The target is a transposase from Gammaproteobacteria, or possibly one domain of it. The binding site spans helical surfaces and neighbouring loops in the first half of the chain, and the binder is a nanobody of 119 residues.

Target sequence: MNKSKRARYSAAIKLETAQLVIDQGYTQEAAAKAMNVGKSTVSKWVTQLQVERQGIAPKASPMTPEQIEIRALKREIERINL

Starting nanobody: QVQLVESGGGLVQAGGSLRLSCAASGSSSSAYYMGWYRQAPGKQRELVATILLYGAIDYADSVKGRFTISRDNAKNTVYLQMNSLKPEDTAVYYCRHNYATIYDAWDYWGQGTQVTVSS

Here is the predicted structure of the unmutated complex.
């Protein structure tokens, strides 16, 4: 089924999907079907998480939920200190 | 065999609220993915909200701050609380459950429930 209106996915969705593959042992095909996205999209999300876990932090997420929260809080602090 | 039953749709005035429910029967396990889509006349079906088994949530920009998705895994049910409804929210709303194993995944869809928001 290829006709879909793709939504932009949040970092939380990308992270949990990548964790399904890396931590829960799901194939990329199963994860892609679950999310109704292409396998190449899941592969990109998985690669991003693997790089981050090896200590190489890419400029763009996925990040852990804690890292995402810290980043959001830092932005909020910056807004308040105008 | 899994069947999805949607409820909670109807006619409501702008500014009002509705709560949609979608319960799965015939399954002993929780779906990995639960989500809501909608389709207005003459438009393509669009994703409204997603909730994953381990808590990741996402919303379409047009509904952020007004709609809240939640799930009850013991009841195999997904909910959509729709507040501050607008006429442009008028559509048939469909729920989607996706069950995933480590090697495969498959979809179930509800029959759709009409939501009509009058001005």

Residues are numbered sequentially along each chain, without an antibody numbering scheme. Every structure here is a model, and every effect on binding is predicted from such models rather than measured. Each variant carries one swap and is compared with the incumbent, the best design so far.

## Tyrosine at 52

The first variant has tyrosine in place of Leu52, a CDR2 residue that rests against the target's Ile13, Glu16 and Met35. It ranks worse than the starting design. No reliable pose emerges, but a large, polar-tipped ring probably fits this partly hydrophobic patch less well than leucine.

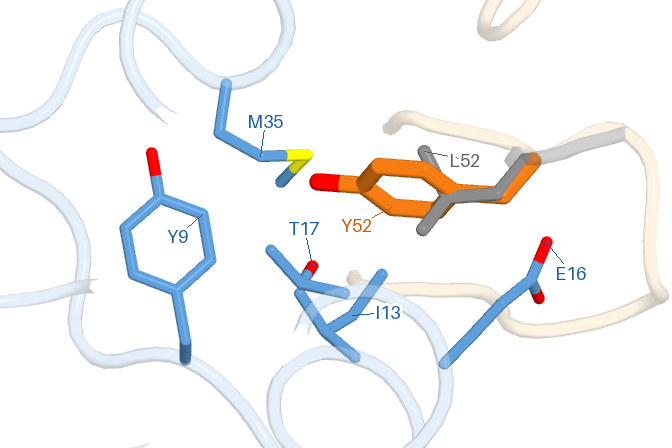
Leu52 (gray) and its tyrosine replacement (orange) are overlaid on the earlier pose, with target residues including Ile13, Glu16 and Met35 in blue. Each close-up shows one of several predicted models, with close polar atoms joined by dashes; a bond that most other predictions lack is treated as absent in the text.

## Serine at 100

Ala100 in CDR3 touches the target's Tyr26 and hydrogen-bonds to it through the binder's backbone. Serine in its place is predicted to be damaging. The variant's placement is uncertain; perhaps a hydroxyl is costly to bury beside the aromatic ring.

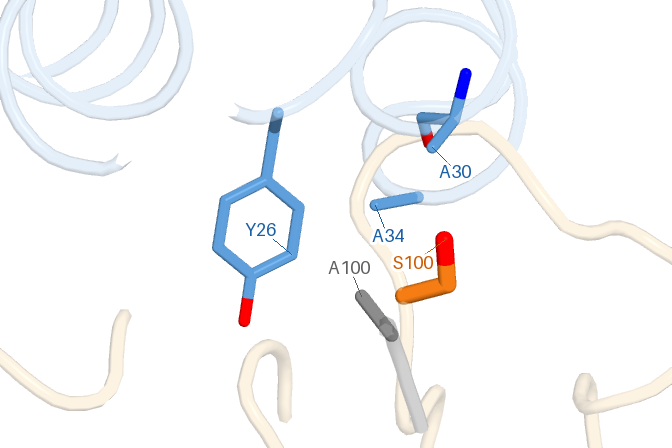
Serine in place of Ala100, with target Tyr26, Ala30 and Ala34.

## Arginine at 53

Here arginine stands in place of Leu53, which only grazes the target's Glu16. The swap is predicted to be tolerated, with no clear gain, so leucine stays. Arginine merely brushes target Glu16 and Tyr26, forming no salt bridge despite the opposite charge nearby.

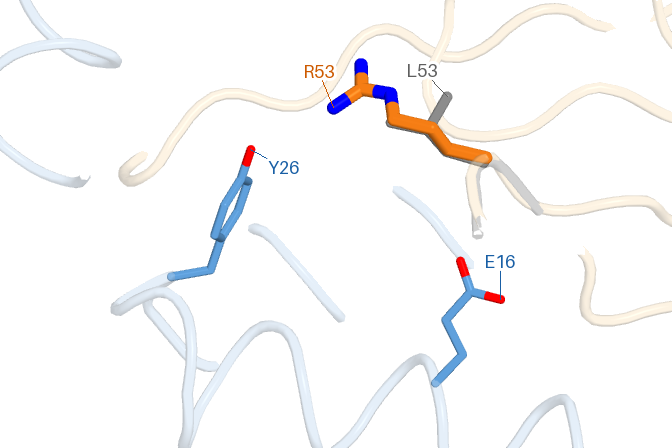
Arginine in place of Leu53, with target Glu16 and Tyr26.

## Histidine at 96

Arg96 in CDR3 hydrogen-bonds to the target backbone at Lys33 and Ala34. With histidine in its place, the modelled interaction gets weaker. The new contacts cannot be read with confidence, though histidine may be too short to reach those carbonyls.

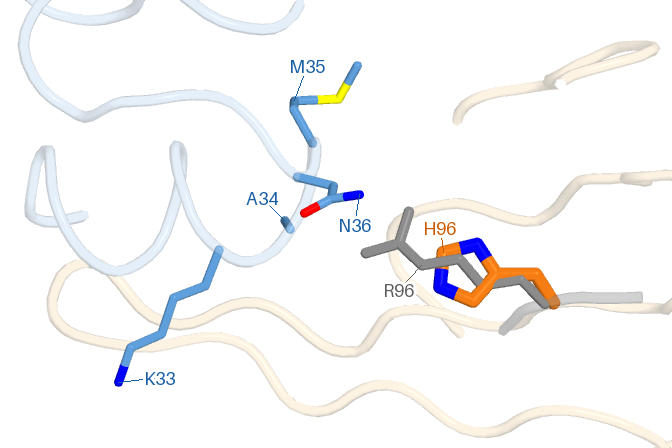
Histidine in place of Arg96, with target Lys33 through Asn36.

## Histidine at 33

This variant puts histidine in place of Tyr33, a CDR1 residue lying against the target's Met35. It ranks worse and has no dependable pose. A smaller, more polar ring plausibly makes a poorer partner for methionine.

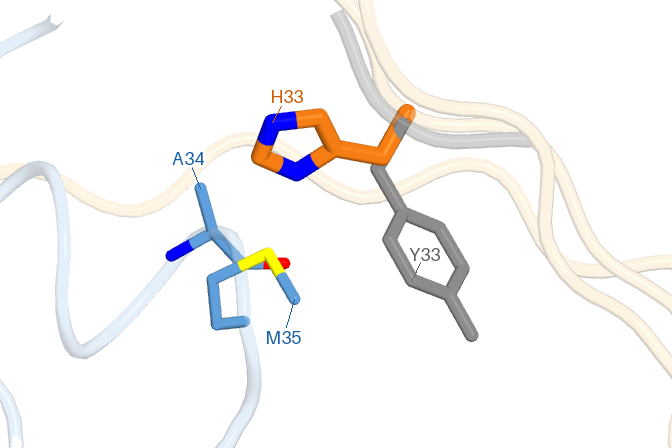
Histidine in place of Tyr33, with target Ala34 and Met35.

## Phenylalanine at 103

Phenylalanine in place of Tyr103 removes the hydroxyl from a CDR3 residue that leans on the target's Thr27. The modelled interaction weakens, and its geometry becomes uncertain. The tyrosine shows no hydrogen bond to the target, so the contacts do not explain the loss.

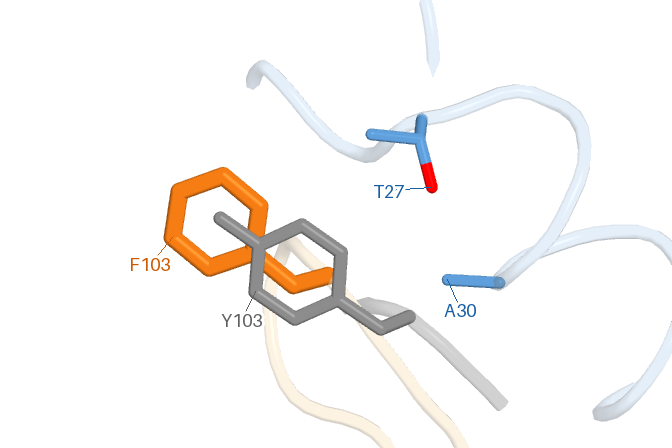
Phenylalanine in place of Tyr103, with target Thr27 and Ala30.

## Phenylalanine at 101

Thr101 in CDR3 makes only glancing contact with the target's Tyr26 and Ala30. Phenylalanine in its place ranks worse. Without a trustworthy pose, one can only suggest that the ring crowds the interface or reshapes the loop.

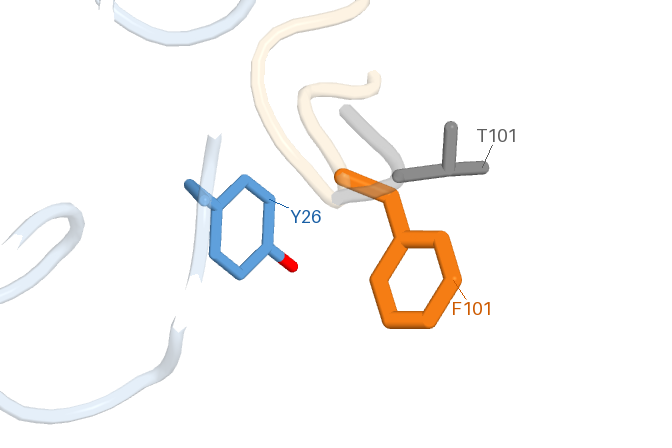
Phenylalanine in place of Thr101, with target Tyr26.

## Glutamate at 32

Tyr32 in CDR1 contacts the target's Glu16 and Leu20 and hydrogen-bonds to the former. Glutamate in its place is predicted to be damaging. The complex is poorly defined, but repulsion from the similarly charged Glu16 is a likely cause.

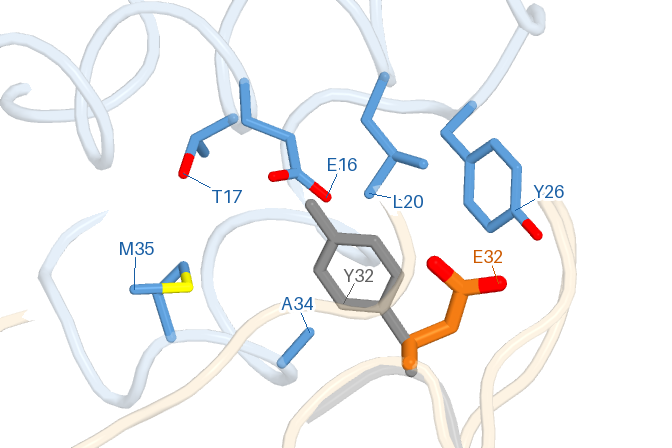
Glutamate in place of Tyr32, with target residues including Glu16, Leu20 and Tyr26.

## Arginine at 100

Arginine in place of Ala100 brings a long, charged side chain to the contact with target Tyr26. The variant ranks worse and cannot be placed reliably. Together with the serine result, this suggests a preference for a small, nonpolar residue.

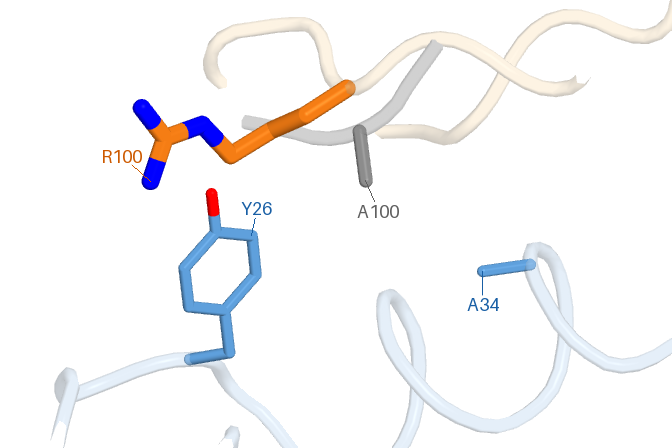
Arginine in place of Ala100, with target Tyr26 and Ala34.

## Serine at 58

Asp58 in CDR2 touches the target's Ser10 and Ile13 and hydrogen-bonds to the Ser10 backbone. Serine in its place weakens the modelled interaction. No clear binding mode remains, possibly because a short, neutral side chain holds a backbone amide less well than a carboxylate does.

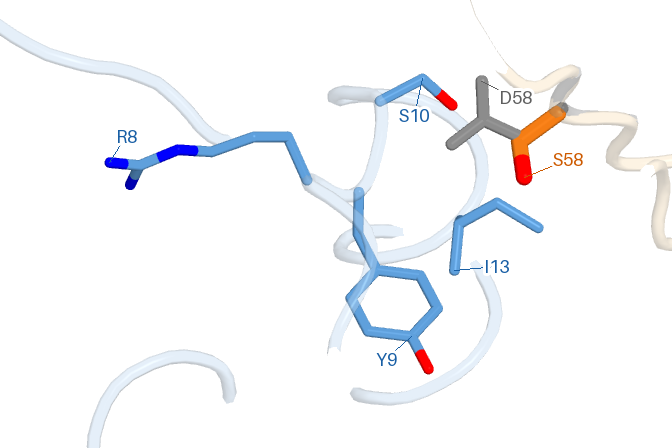
Serine in place of Asp58, with target Arg8, Tyr9, Ser10 and Ile13.

## Glutamine at 102

Ile102 in CDR3 lies against the target's Gly25 and Tyr26, while its backbone hydrogen-bonds to Thr27. Glutamine in its place is predicted to be advantageous, and this variant becomes the incumbent.

Glutamine keeps those contacts and adds a hydrogen bond to the backbone of target Gln24. Its methylene groups probably preserve the packing while its amide satisfies a carbonyl, which isoleucine's side chain cannot do.

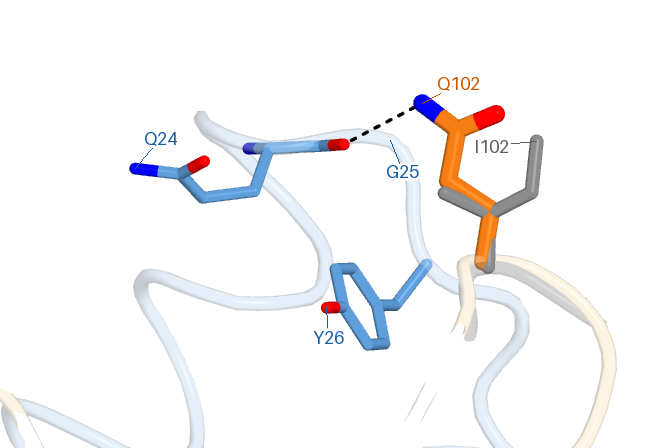
Glutamine in place of Ile102, with target Gln24, Gly25 and Tyr26.

## Tyrosine at 58

With Gln102 carried forward, tyrosine goes in place of Asp58, the partner of target Ser10 and Ile13. The variant ranks worse, and its pose is doubtful. Both a small and a large replacement now fall short, which points to a need for the carboxylate.

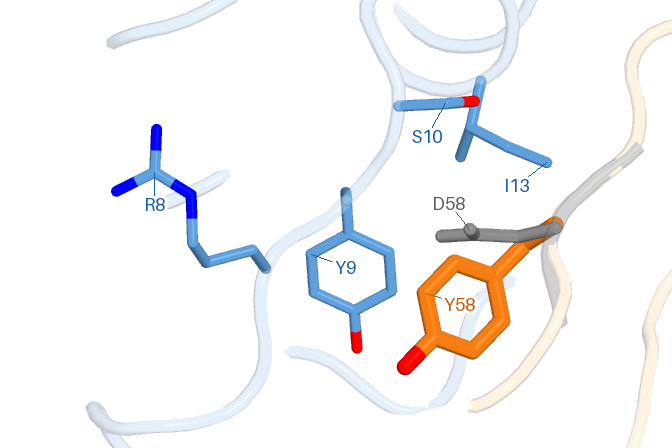
Tyrosine in place of Asp58, with target Arg8, Tyr9, Ser10 and Ile13.

## Histidine at 54

Tyr54 in CDR2 sits against the target's Glu16 and offers it a backbone hydrogen bond. With histidine in its place, the modelled interaction gets weaker. The new contacts are unresolved. Histidine could make the same backbone bond, so poorer packing or altered loop shape seems the likelier cause.

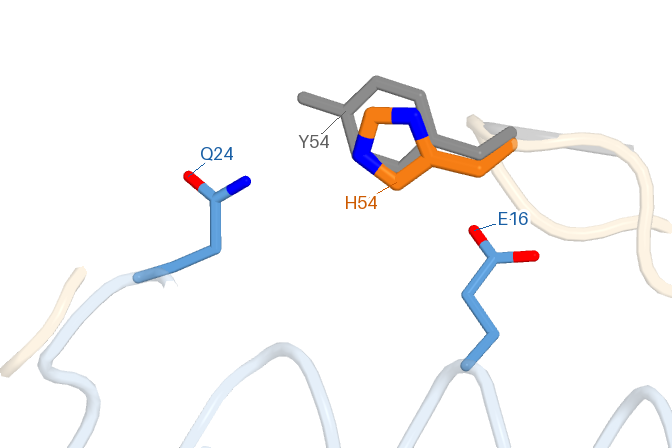
Histidine in place of Tyr54, with target Glu16 and Gln24.

## Histidine at 56

Ala56 in CDR2 contacts the target's Ala12, Ile13 and Glu16, and its backbone also bonds to Glu16. Histidine in its place is predicted to be severely damaging. No convincing pose is found. So close to the target helix, there is probably room for a methyl group but not a ring.

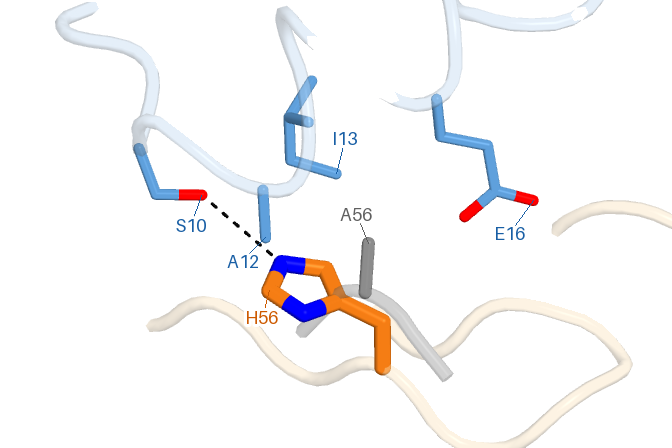
Histidine in place of Ala56, with target Ser10, Ala12, Ile13 and Glu16.

## Phenylalanine at 52

Phenylalanine in place of Leu52 changes the contact with target Ile13, Glu16 and Met35 while keeping the side chain hydrophobic. It ranks far worse, with no settled pose. Since tyrosine also loses here, the bulk and flatness of the ring seem to be the problem, with or without a hydroxyl.

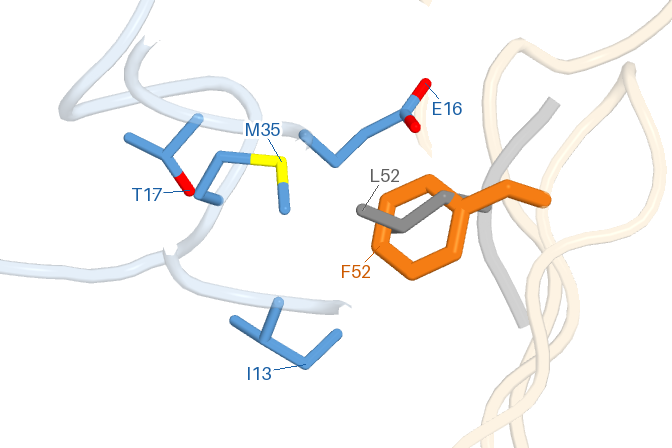
Phenylalanine in place of Leu52, with target Ile13, Glu16, Thr17 and Met35.

## Proline at 107

This variant has proline in place of Asp107, a CDR3 residue with no consistent target contact. The modelled interaction gets much stronger, and Pro107 joins Gln102 in the incumbent.

Proline makes no lasting contact either, but hydrogen bonds shift elsewhere. The binder's Asn98 gains one to the backbone of target Ala34, Arg96 loses its bond to that backbone, and Ala100 loses its bond to target Tyr26. These exchanges alone do not explain so large a gain. Proline restricts backbone motion and may hold CDR3 in a suitable shape, though removing a charge could also matter.

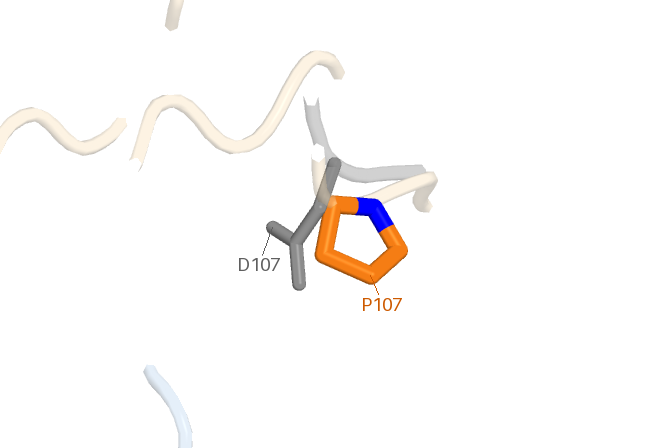
Proline in place of Asp107, with no target residue near enough to be drawn.

## Valine at 32

Valine in place of Tyr32 removes the ring that meets target Glu16 and Leu20, along with its hydrogen bond to Glu16. The variant ranks better and becomes the incumbent.

Valine only skims target Tyr26, Ala34 and Met35, but the backbone of the binder's Leu53 now bonds to Glu16. A smaller, uncharged residue may let that carboxylate settle against CDR2, whereas glutamate at position 32 would tend to repel it.

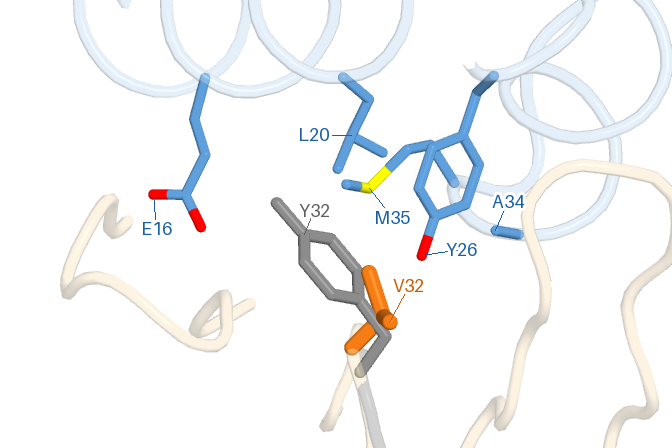
Valine in place of Tyr32, with target Glu16, Leu20, Tyr26, Ala34 and Met35.

## The resulting design

The best design combines Val32, Gln102 and Pro107. It ranks far better than the start, and its interface is predicted with moderate confidence.

Final sequence: QVQLVESGGGLVQAGGSLRLSCAASGSSSSAVYMGWYRQAPGKQRELVATILLYGAIDYADSVKGRFTISRDNAKNTVYLQMNSLKPEDTAVYYCRHNYATQYDAWPYWGQGTQVTVSS

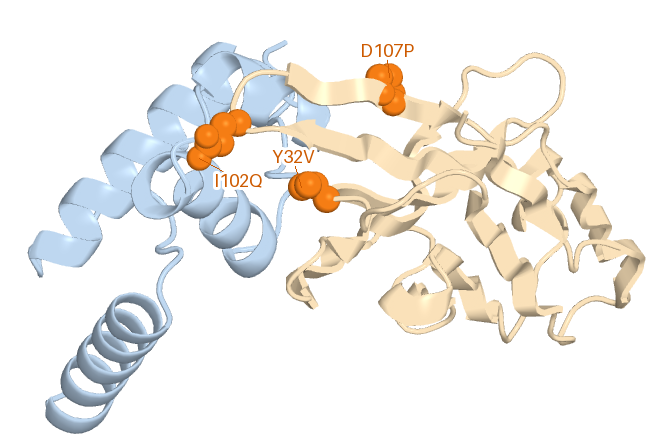
The whole final complex, with the target pale blue, the binder pale orange and the changed side chains as orange spheres.

## What the predictions favor

Around the target's Ile13 and Glu16, the predictions favor a close-fitting CDR2 whose backbone bonds to Glu16 from positions 53, 54 and 56. They prefer aliphatic leucine at 52, tyrosine at 54 and small alanine at 56, with aspartate at 58 to engage the target backbone at Tyr9 and Ser10. In CDR1, they favor compact, neutral valine at 32 and tyrosine at 33 against target Met35.

In CDR3, the preferred residues are glutamine at 102, reaching the backbone of target Gln24, small side chains at 100 and 101, tyrosine at 103 and proline at 107, away from the target. Arginine is favored at 96, where it joins the binder's Tyr33, Tyr37 and Asn98 in hydrogen-bonding to target Asn36 in the final model. Salt bridges from Asp104 to target Lys33 and from Asp61 to target Arg6 also appear, although no variant tests them.

The predictions argue against rings at binder positions 52, 56 and 101, negative charge at 32, polar replacements at 100, histidine at 33, 54 or 96, and loss of the carboxylate at 58.